A binder for this site on the antitermination protein from Gilliamella has to cover exposed hydrocarbon while accommodating the polar and charged groups around it. Leucine and isoleucine side chains lie among threonine, asparagine and histidine, with lysines and an aspartate nearby. All statements about binding here come from computed structures, with no measurement behind them.

The target sequence is: MLLEYAITMVDPKSVNLLFTASTTKGQFTKSDVMVSLGILQSRCPFGLSLILAKYQKDKSSRERALSILKQECSASIPYHVRKTASKKLNLVIHTLCNLVINDYSRTADTVILPCRCRGRGLVNGNVCTRCHGNGIRRISSVKIYNLMIGILDIEKTAWVRYWKPFYDELISKCEAAESEAAKEFKKITD

The starting design, a 66-residue minibinder, is: NREDRRLQRALNALDYLLNLNFPDHDGRLRERFDRRVERFRRQWRQGKKSIEEARDAILKFLEELQ

In silico complex, binder last:
């Protein structure tokens, strides 16, 4: 079962009229999906928290994902980023991680800036090269830079060389965590 | 003018930060933030503080909320 579909099935804020048709007879009830998600929470807490924040808009899961991402951000922050942030380091980590989770959590039905593939993720049957199947564009480097220079003095060359690549690495950590959670959920539900 | 636009850009970034980092902030927090912004505008106009000094004071206020 696809994890994205499973979390929609069990969403307490939705009327689940569409989920009755997707369950294979005798394989997965809503109760079975909830047990499997409980197991997944123990195995992949970051990835599941991100997916719940993204597809259920669950605030407590978003806060859990933010806490985990801030720990990973602190552990991997490049020297040049840490040095520029200086005594504002905790604010910088918090701000970058909030931006990353907001950027990661965007879906085609909730975004202001859809990808050129119009949210389909495919162009002529191939994976869209702009969104890589997500159906949306990431927040532009210019927009993120303009926010950050409102709180720090960051040179454009340092932004391109150190800051933006680090931001992209944090996005990749979120995508990797989602992918691992999705793979683990398939194992649990097989 | 150029300095006024630079000031407004800094204040817009700080407003965005409040909304980004405290998306569920209540009216009391909003009022406290707005008072600090108004204090900064006044001090900058009087030549008592630079844009950077007032920005840093408001950022410190936001850090204390975390």
């Amino acid at each position: 079962m696809l994890l994205e579909y499973a979390i929609t099935m069990v969403d307490p804020k939705s009327v689940n009229l569409l989920f009755t048709a997707s369950t294979t007879k005798g394989q997965f009830t809503k109760s079975d999906v909830m047990v499997s998600l409980g197991i997944l929470q123990s195995r992949c807490p970051f990835g599941l928290s991100l997916i719940l924040a993204k597809y259920q808009k669950d605030k407590s899961s978003r806060e859990r994902a933010l806490s985990i991402l801030k720990q990973e951000c602190s552990a991997s922050i490049p020297y040049h980023v840490r040095k520029t942030a200086s005594k504002k380091l905790n604010l910088v980590i918090h701000t970058l991680c909030n931006l990353v989770i907001n950027d990661y959590s965007r879906t085609a039905d909730t975004v202001i800036l859809p990808c050129r593939c119009r949210g389909r993720g495919l162009v002529n049957g191939n994976v869209c090269t702009r969104c890589h199947g997500n159906g949306i564009r990431r927040i532009s480097s210019v927009k993120i830079y303009n926010l950050m220079i409102g709180i720090l003095d960051i040179e454009k060359t340092a932004w391109v060389r150190y800051w933006k690549p680090f931001y992209d690495e944090l996005i990749s950590k979120c995508e990797a965590a989602e992918s691992e959670a999705a793979k683990e959920f398939k194992k649990i539900t097989d | 003018n150029r300095e006024d636009r630079r000031l407004q850009r800094a204040l817009n970034a700080l407003d965005y930060l409040l909304n980004l980092n405290f998306p569920d902030h209540d009216g009391r927090l909003r009022e406290r933030f707005d008072r600090r912004v108004e204090r900064f505008r006044r001090q900058w106009r009087q030549g008592k503080k630079s844009i950077e000094e007032a920005r840093d004071a408001i950022l410190k206020f936001l850090e204390e909320l975390q």

The binder meets the target mainly through its first and third helices. It serves as the template until a candidate improves on it and takes its place.

The first candidate changes leucine 59 to valine, which is predicted to strengthen binding greatly. In the third helix, Leu59 lies against the target's Leu91 and Ile151, whereas valine touches Lys88 and Ile151. The binder's Arg55, Glu63 and Gln66 also gain contacts, so the shorter side chain may let the whole helix settle more closely. Val59 enters the template.

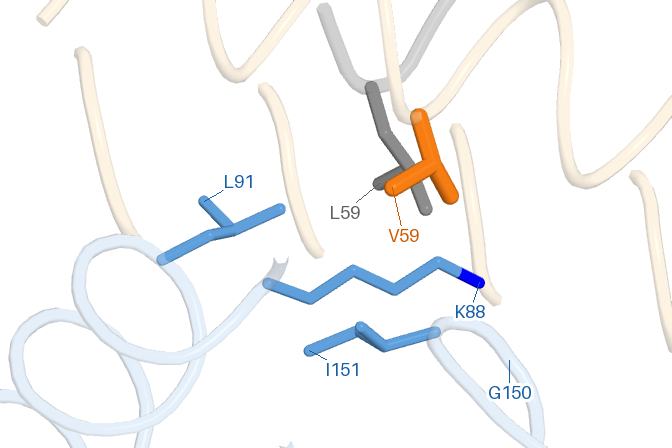
Leucine 59 to valine near Lys88, Leu91 and Ile151, with the old side chain gray, the new one orange and target residues blue. The close-ups each come from a single predicted structure, whose polar contacts are dashed; a bond that most other predictions lack is treated as absent in the text.

Next, leucine 20 to arginine is combined with aspartate 56 to isoleucine, and the pair is predicted to be very harmful. In the template, Leu20 of the first helix rests on the target's Asn98 and Leu99, while Asp56 of the third forms a salt bridge with its Lys88. The candidate has no reliably modelled position on the target. Adding charge at a packing site and removing it from an ion pair could each be costly.

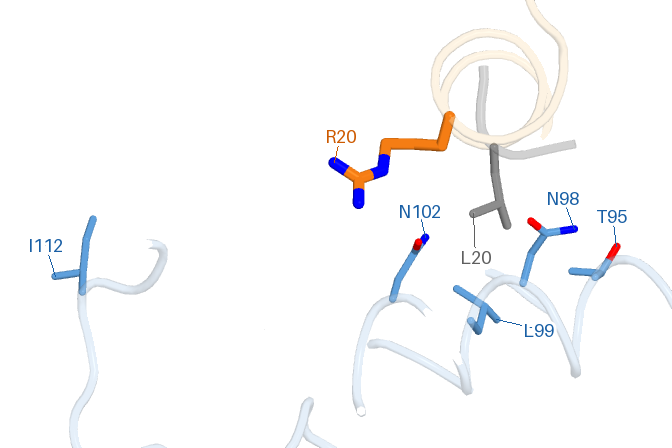
Leucine 20 to arginine, with the target's Thr95, Asn98, Leu99 and Asn102.

Changing arginine 55 to glutamine is predicted to weaken binding. Although it sits near the target's positive Lys88, Arg55 pairs with Asp153, hydrogen bonds to the Ile149 backbone and lies along Gly150, Ile151 and Leu152. Glutamine only grazes Ile149 and Gly150, probably lacking both the reach and the charge for this job.

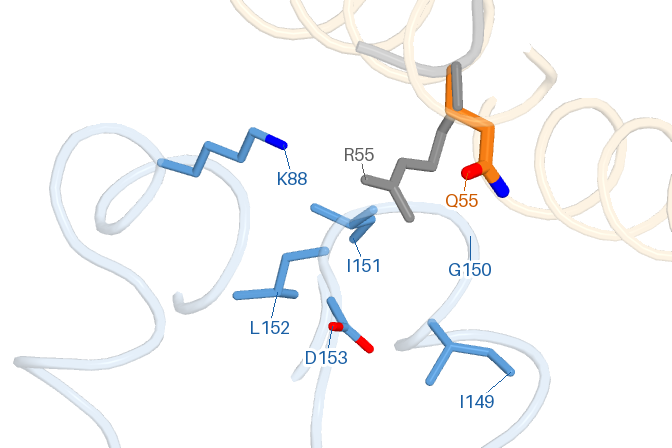
Arginine 55 to glutamine, with target Lys88 and the stretch from Ile149 to Asp153.

On its own, aspartate 56 to isoleucine is predicted to weaken binding severely. The salt bridge to the target's Lys88 disappears, isoleucine finds no lasting partner, and the binder's Arg55 loses its packing on Ile151. This substitution could thus account for the earlier pair's result, leaving the effect of arginine at position 20 unknown.

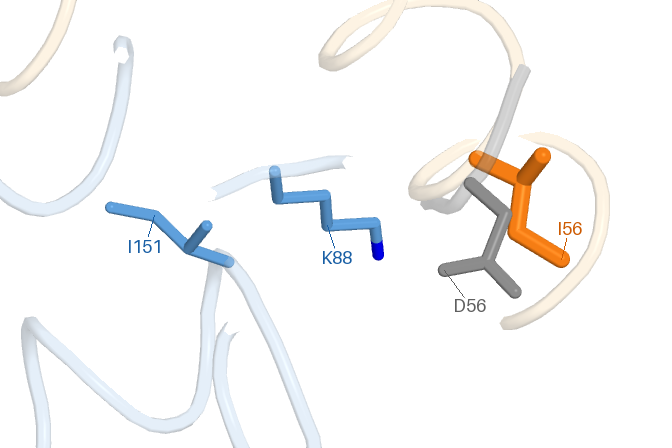
Aspartate 56 to isoleucine beside the target's Lys88 and Ile151.

Asparagine 21 to leucine is predicted to be harmful. From the first helix, Asn21 sits against the target's His94 and hydrogen bonds with Thr95 and Asn98. Leucine merely brushes this patch, and the binder's Val59, Glu63 and Gln66 lose contacts too. A bulkier, nonpolar group seems poorly matched to these polar neighbors.

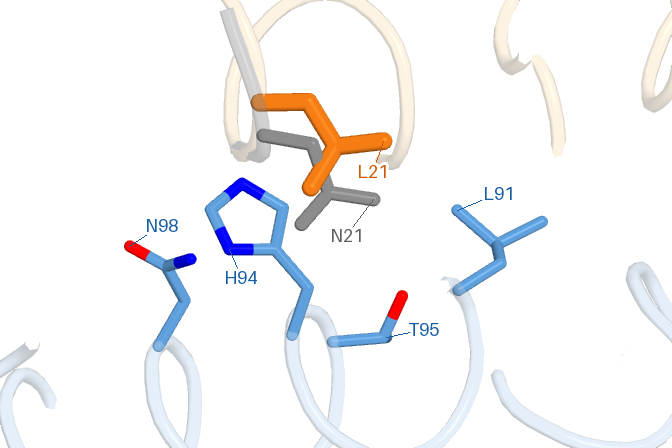
Asparagine 21 to leucine among target residues Leu91, His94, Thr95 and Asn98.

When arginine 55 to glutamine returns alongside glutamate 63 to alanine, the combination is predicted to weaken binding. Gln55 again gives up the arginine's network around the target's Asp153. Further along the third helix, Glu63 leans on the target's Lys88 and Leu91, while alanine hardly reaches Leu91. Since Gln55 is unfavorable alone, little can be concluded about Ala63.

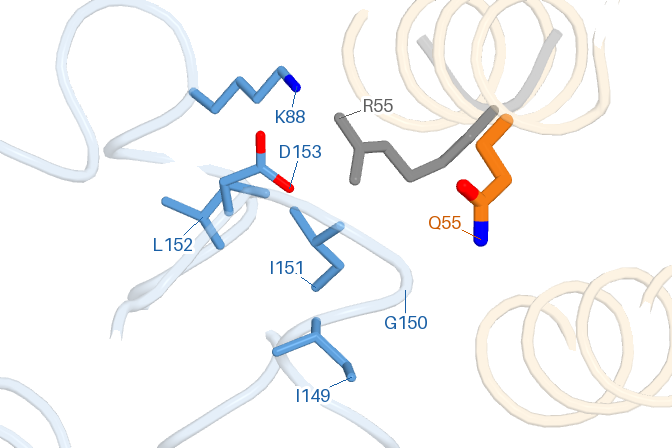
Arginine 55 to glutamine in the paired candidate, with target Lys88, Ile151 and Asp153.

Leucine 17 to isoleucine is predicted to be helpful. Both isomers pack from the first helix onto the target's Ile151, so the direct contact does not explain the gain. Elsewhere, the binder's Leu62 now meets Leu91 and its Gln66 meets His94, though its Glu63 leaves Lys88 and its Glu52 nears the like-charged Asp153. Moving the side-chain branch may subtly reseat the helices. Ile17 joins Val59 in the template.

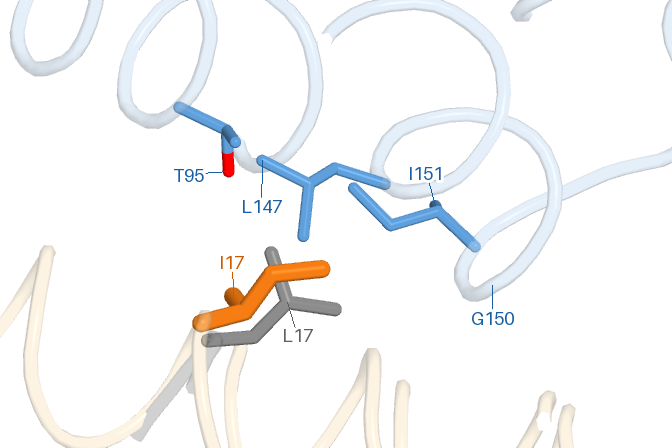
Leucine 17 to isoleucine, with the target's Thr95, Leu147, Gly150 and Ile151.

Together, asparagine 21 to aspartate and glutamine 43 to lysine are predicted to be harmless, with no real gain. Aspartate has nearly the shape of asparagine and keeps the hydrogen bonds to the target's Thr95 and Asn98, as well as the contact with His94. Position 43, in the second helix, has no stable target contact with either residue. The template stays as it is.

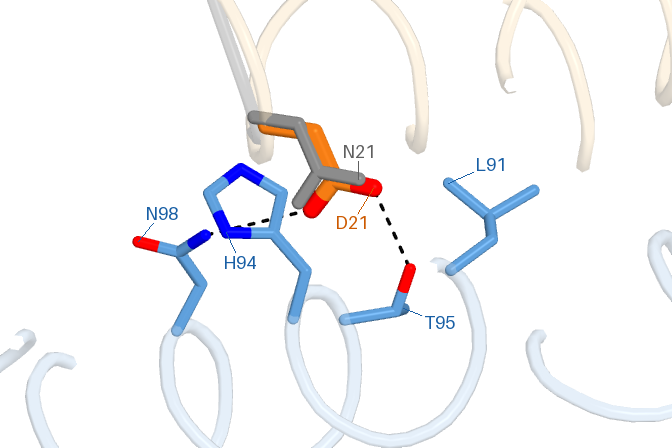
Asparagine 21 to aspartate, shown with target His94, Thr95 and Asn98.

Leucine 20 to methionine with asparagine 21 to serine is predicted to leave binding about the same. Methionine covers the target's Asn98 and Leu99 as leucine does. Serine loses the hydrogen bonds to Thr95 and Asn98 but still touches Asn98 and makes a backbone hydrogen bond with His94, while the binder's Phe22 gains packing on Leu91 and His94. Those new contacts may compensate, and position 21 may need a small polar residue more than any particular bond. Neither substitution is kept.

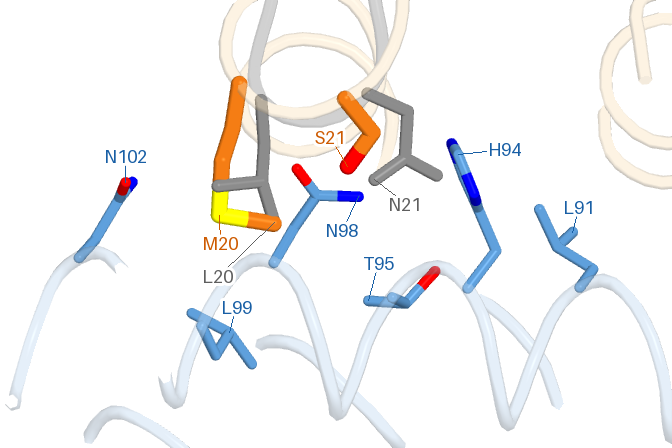
Leucine 20 to methionine and asparagine 21 to serine, near the target's His94, Thr95, Asn98 and Leu99.

Trimming lysine 60 to alanine is predicted to be harmless, and the template is unchanged. Although this position is in the third helix, neither side chain engages the target consistently, which probably explains the indifference.

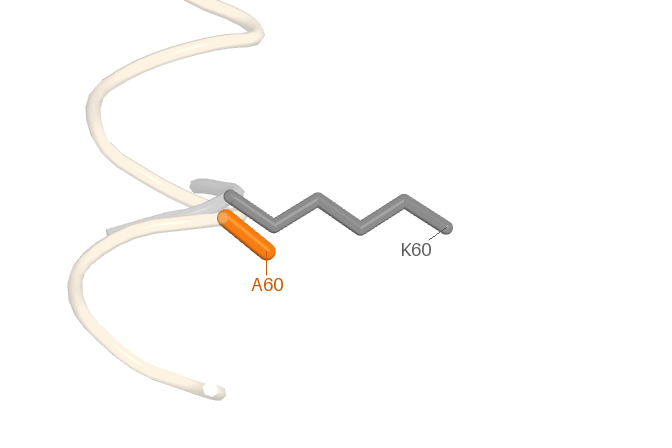
Lysine 60 to alanine, with no target residue close enough to draw.

The substitution of isoleucine 17 to tyrosine is predicted to be very harmful. Ile17 sits on the target's Ile151, but with tyrosine the binder can no longer be placed with confidence. A site that takes leucine or isoleucine likely lacks room for a rigid ring tipped with a hydroxyl.

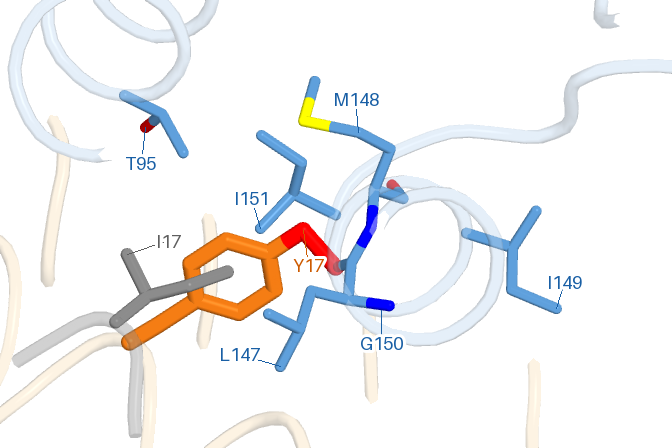
Isoleucine 17 to tyrosine, with target Thr95 and the stretch from Leu147 to Ile151.

A charge reversal, glutamate 63 to lysine, is predicted to make little difference to binding. Both residues pack on the target's Leu91, and lysine adds a hydrogen bond to the Lys87 backbone, while the binder's Gln66 loses His94. The hydrocarbon stem that both share may matter more than the charge at the tip. Glu63 stays.

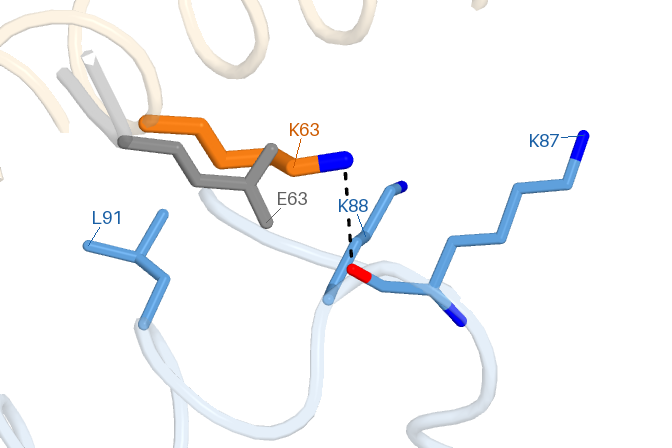
Glutamate 63 to lysine beside the target's Lys87, Lys88 and Leu91.

Shortening leucine 62 to alanine is predicted to weaken binding sharply. Leu62, in the third helix, packs against the target's Leu91, which alanine scarcely reaches, and the binder's Gln66 also comes off His94. The likely cost is lost hydrophobic burial, perhaps along with looser packing between the binder's own helices.

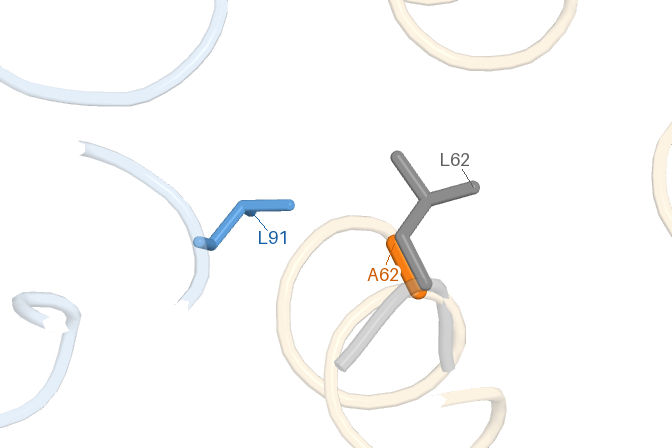
Leucine 62 to alanine next to the target's Leu91.

Glutamine 8 to glutamate plus leucine 14 to phenylalanine, both in the first helix, is predicted to strengthen binding. Position 8 has no persistent target contact before or after. Leu14 touches the target's Gly150, whereas phenylalanine lies on Ile151. The binder's Arg6 gains a salt bridge to Asp153, its Ile17 reaches Thr95 and its Arg55 hydrogen bonds to the Ile149 backbone, although some packing by Arg55, Val59 and Gln66 is lost. The ring plausibly covers Ile151 well, but neither substitution is tried alone, so the credit belongs to the pair. Both enter the template.

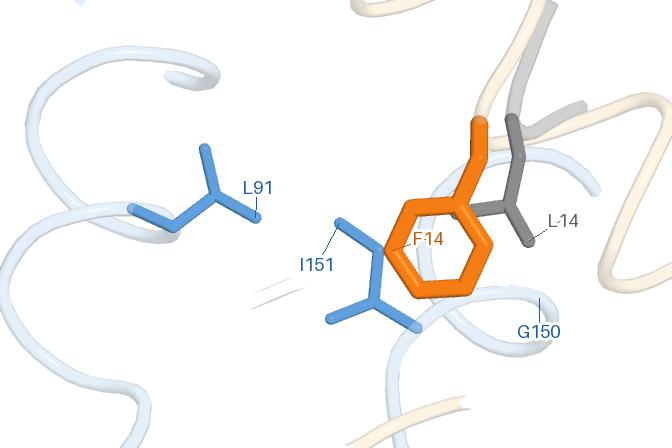
Leucine 14 to phenylalanine, with target residues Leu91, Gly150 and Ile151.

Arginine 9 to lysine is predicted to be harmless but no improvement. This first-helix arginine just skims the target's Gly150, and lysine rests on Ile149. One long cation seems as good as the other here, and Arg9 remains.

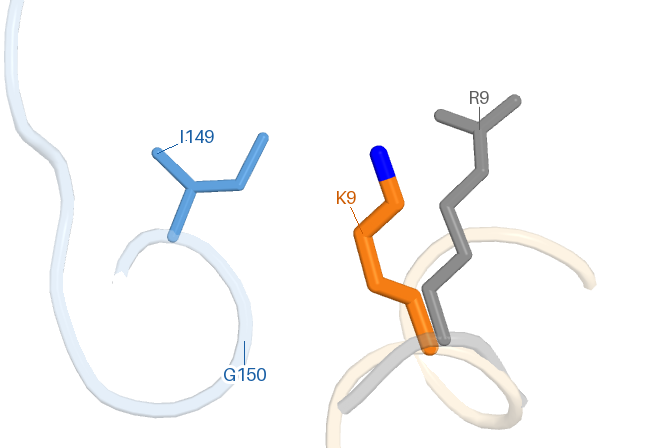
Arginine 9 to lysine near the target's Ile149 and Gly150.

Combining alanine 10 to proline with arginine 55 to phenylalanine is predicted to weaken binding greatly. Ala10 has only a glancing contact with the target's Gly150, but Arg55 bridges to Asp153 and hydrogen bonds to the backbone of Ile149, Gly150 and Ile151. Neither replacement holds a target contact, and the binder's Arg6 loses its salt bridge too. Phenylalanine cannot make the arginine's polar bonds and proline may distort the first helix, so either could be responsible.

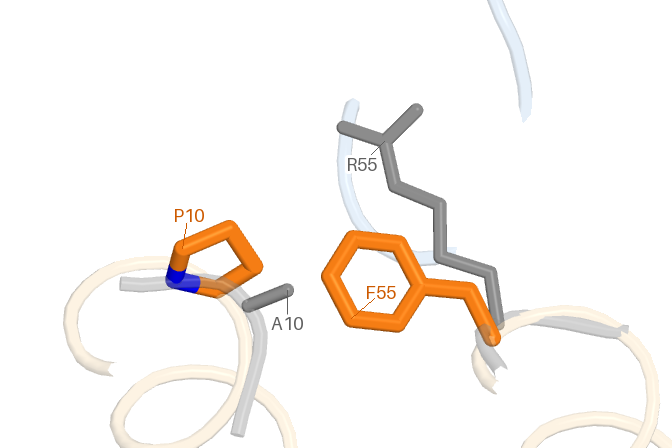
Arginine 55 to phenylalanine and alanine 10 to proline, with the old binder laid onto the new pose and no target residue near enough to draw.

With alanine 10 to isoleucine, binding is predicted to stay much the same. The larger side chain makes fuller contact with the target's Gly150, but glycine offers little surface to bury, which may be why nothing is gained. Ala10 is retained.

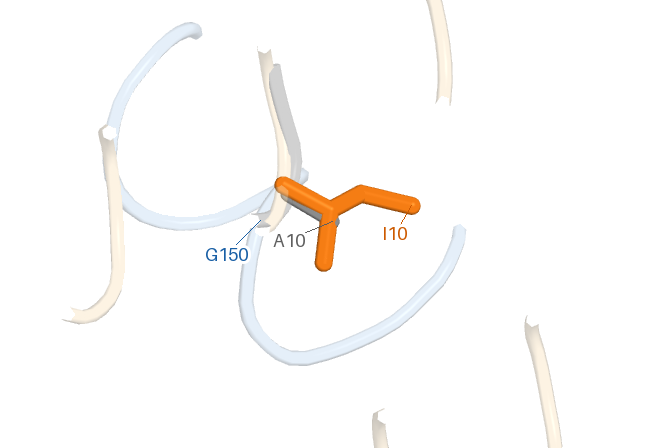
Alanine 10 to isoleucine beside the target's Gly150.

The best design overall carries Glu8, Phe14, Ile17 and Val59. It is predicted to bind far more strongly than the start, with a confidently modelled interface.

Its sequence is: NREDRRLERALNAFDYILNLNFPDHDGRLRERFDRRVERFRRQWRQGKKSIEEARDAIVKFLEELQ

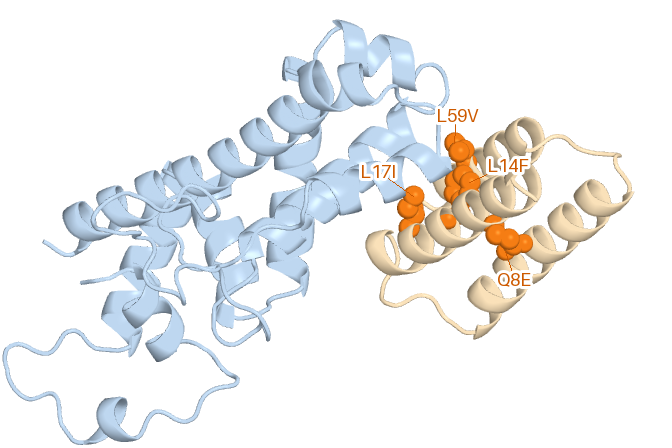
The final complex, with the target pale blue, the binder pale orange and side chains that differ from the start as orange spheres.

For this target, the predictions favor closely fitted hydrophobic side chains over its Leu91 and Ile151. On the binder, that means isoleucine at 17, valine at 59, leucine at 62 and phenylalanine at 14, the last supported only together with Glu8. Leucine or methionine at 20 covers the target's Asn98 and Leu99, and a small polar residue at 21 suits His94, Thr95 and Asn98. Around this core, the models favor Arg55 for the target's Asp153 and nearby backbone, and Asp56 for its Lys87 and Lys88. The binder's Arg6 and Asp24 add salt bridges to Asp153 and Lys59, though neither is varied. Binder positions 9, 10, 43, 60 and 63 tolerate some change. The predictions argue against tyrosine at 17, leucine at 21, alanine at 62 and uncharged replacements at 55 or 56.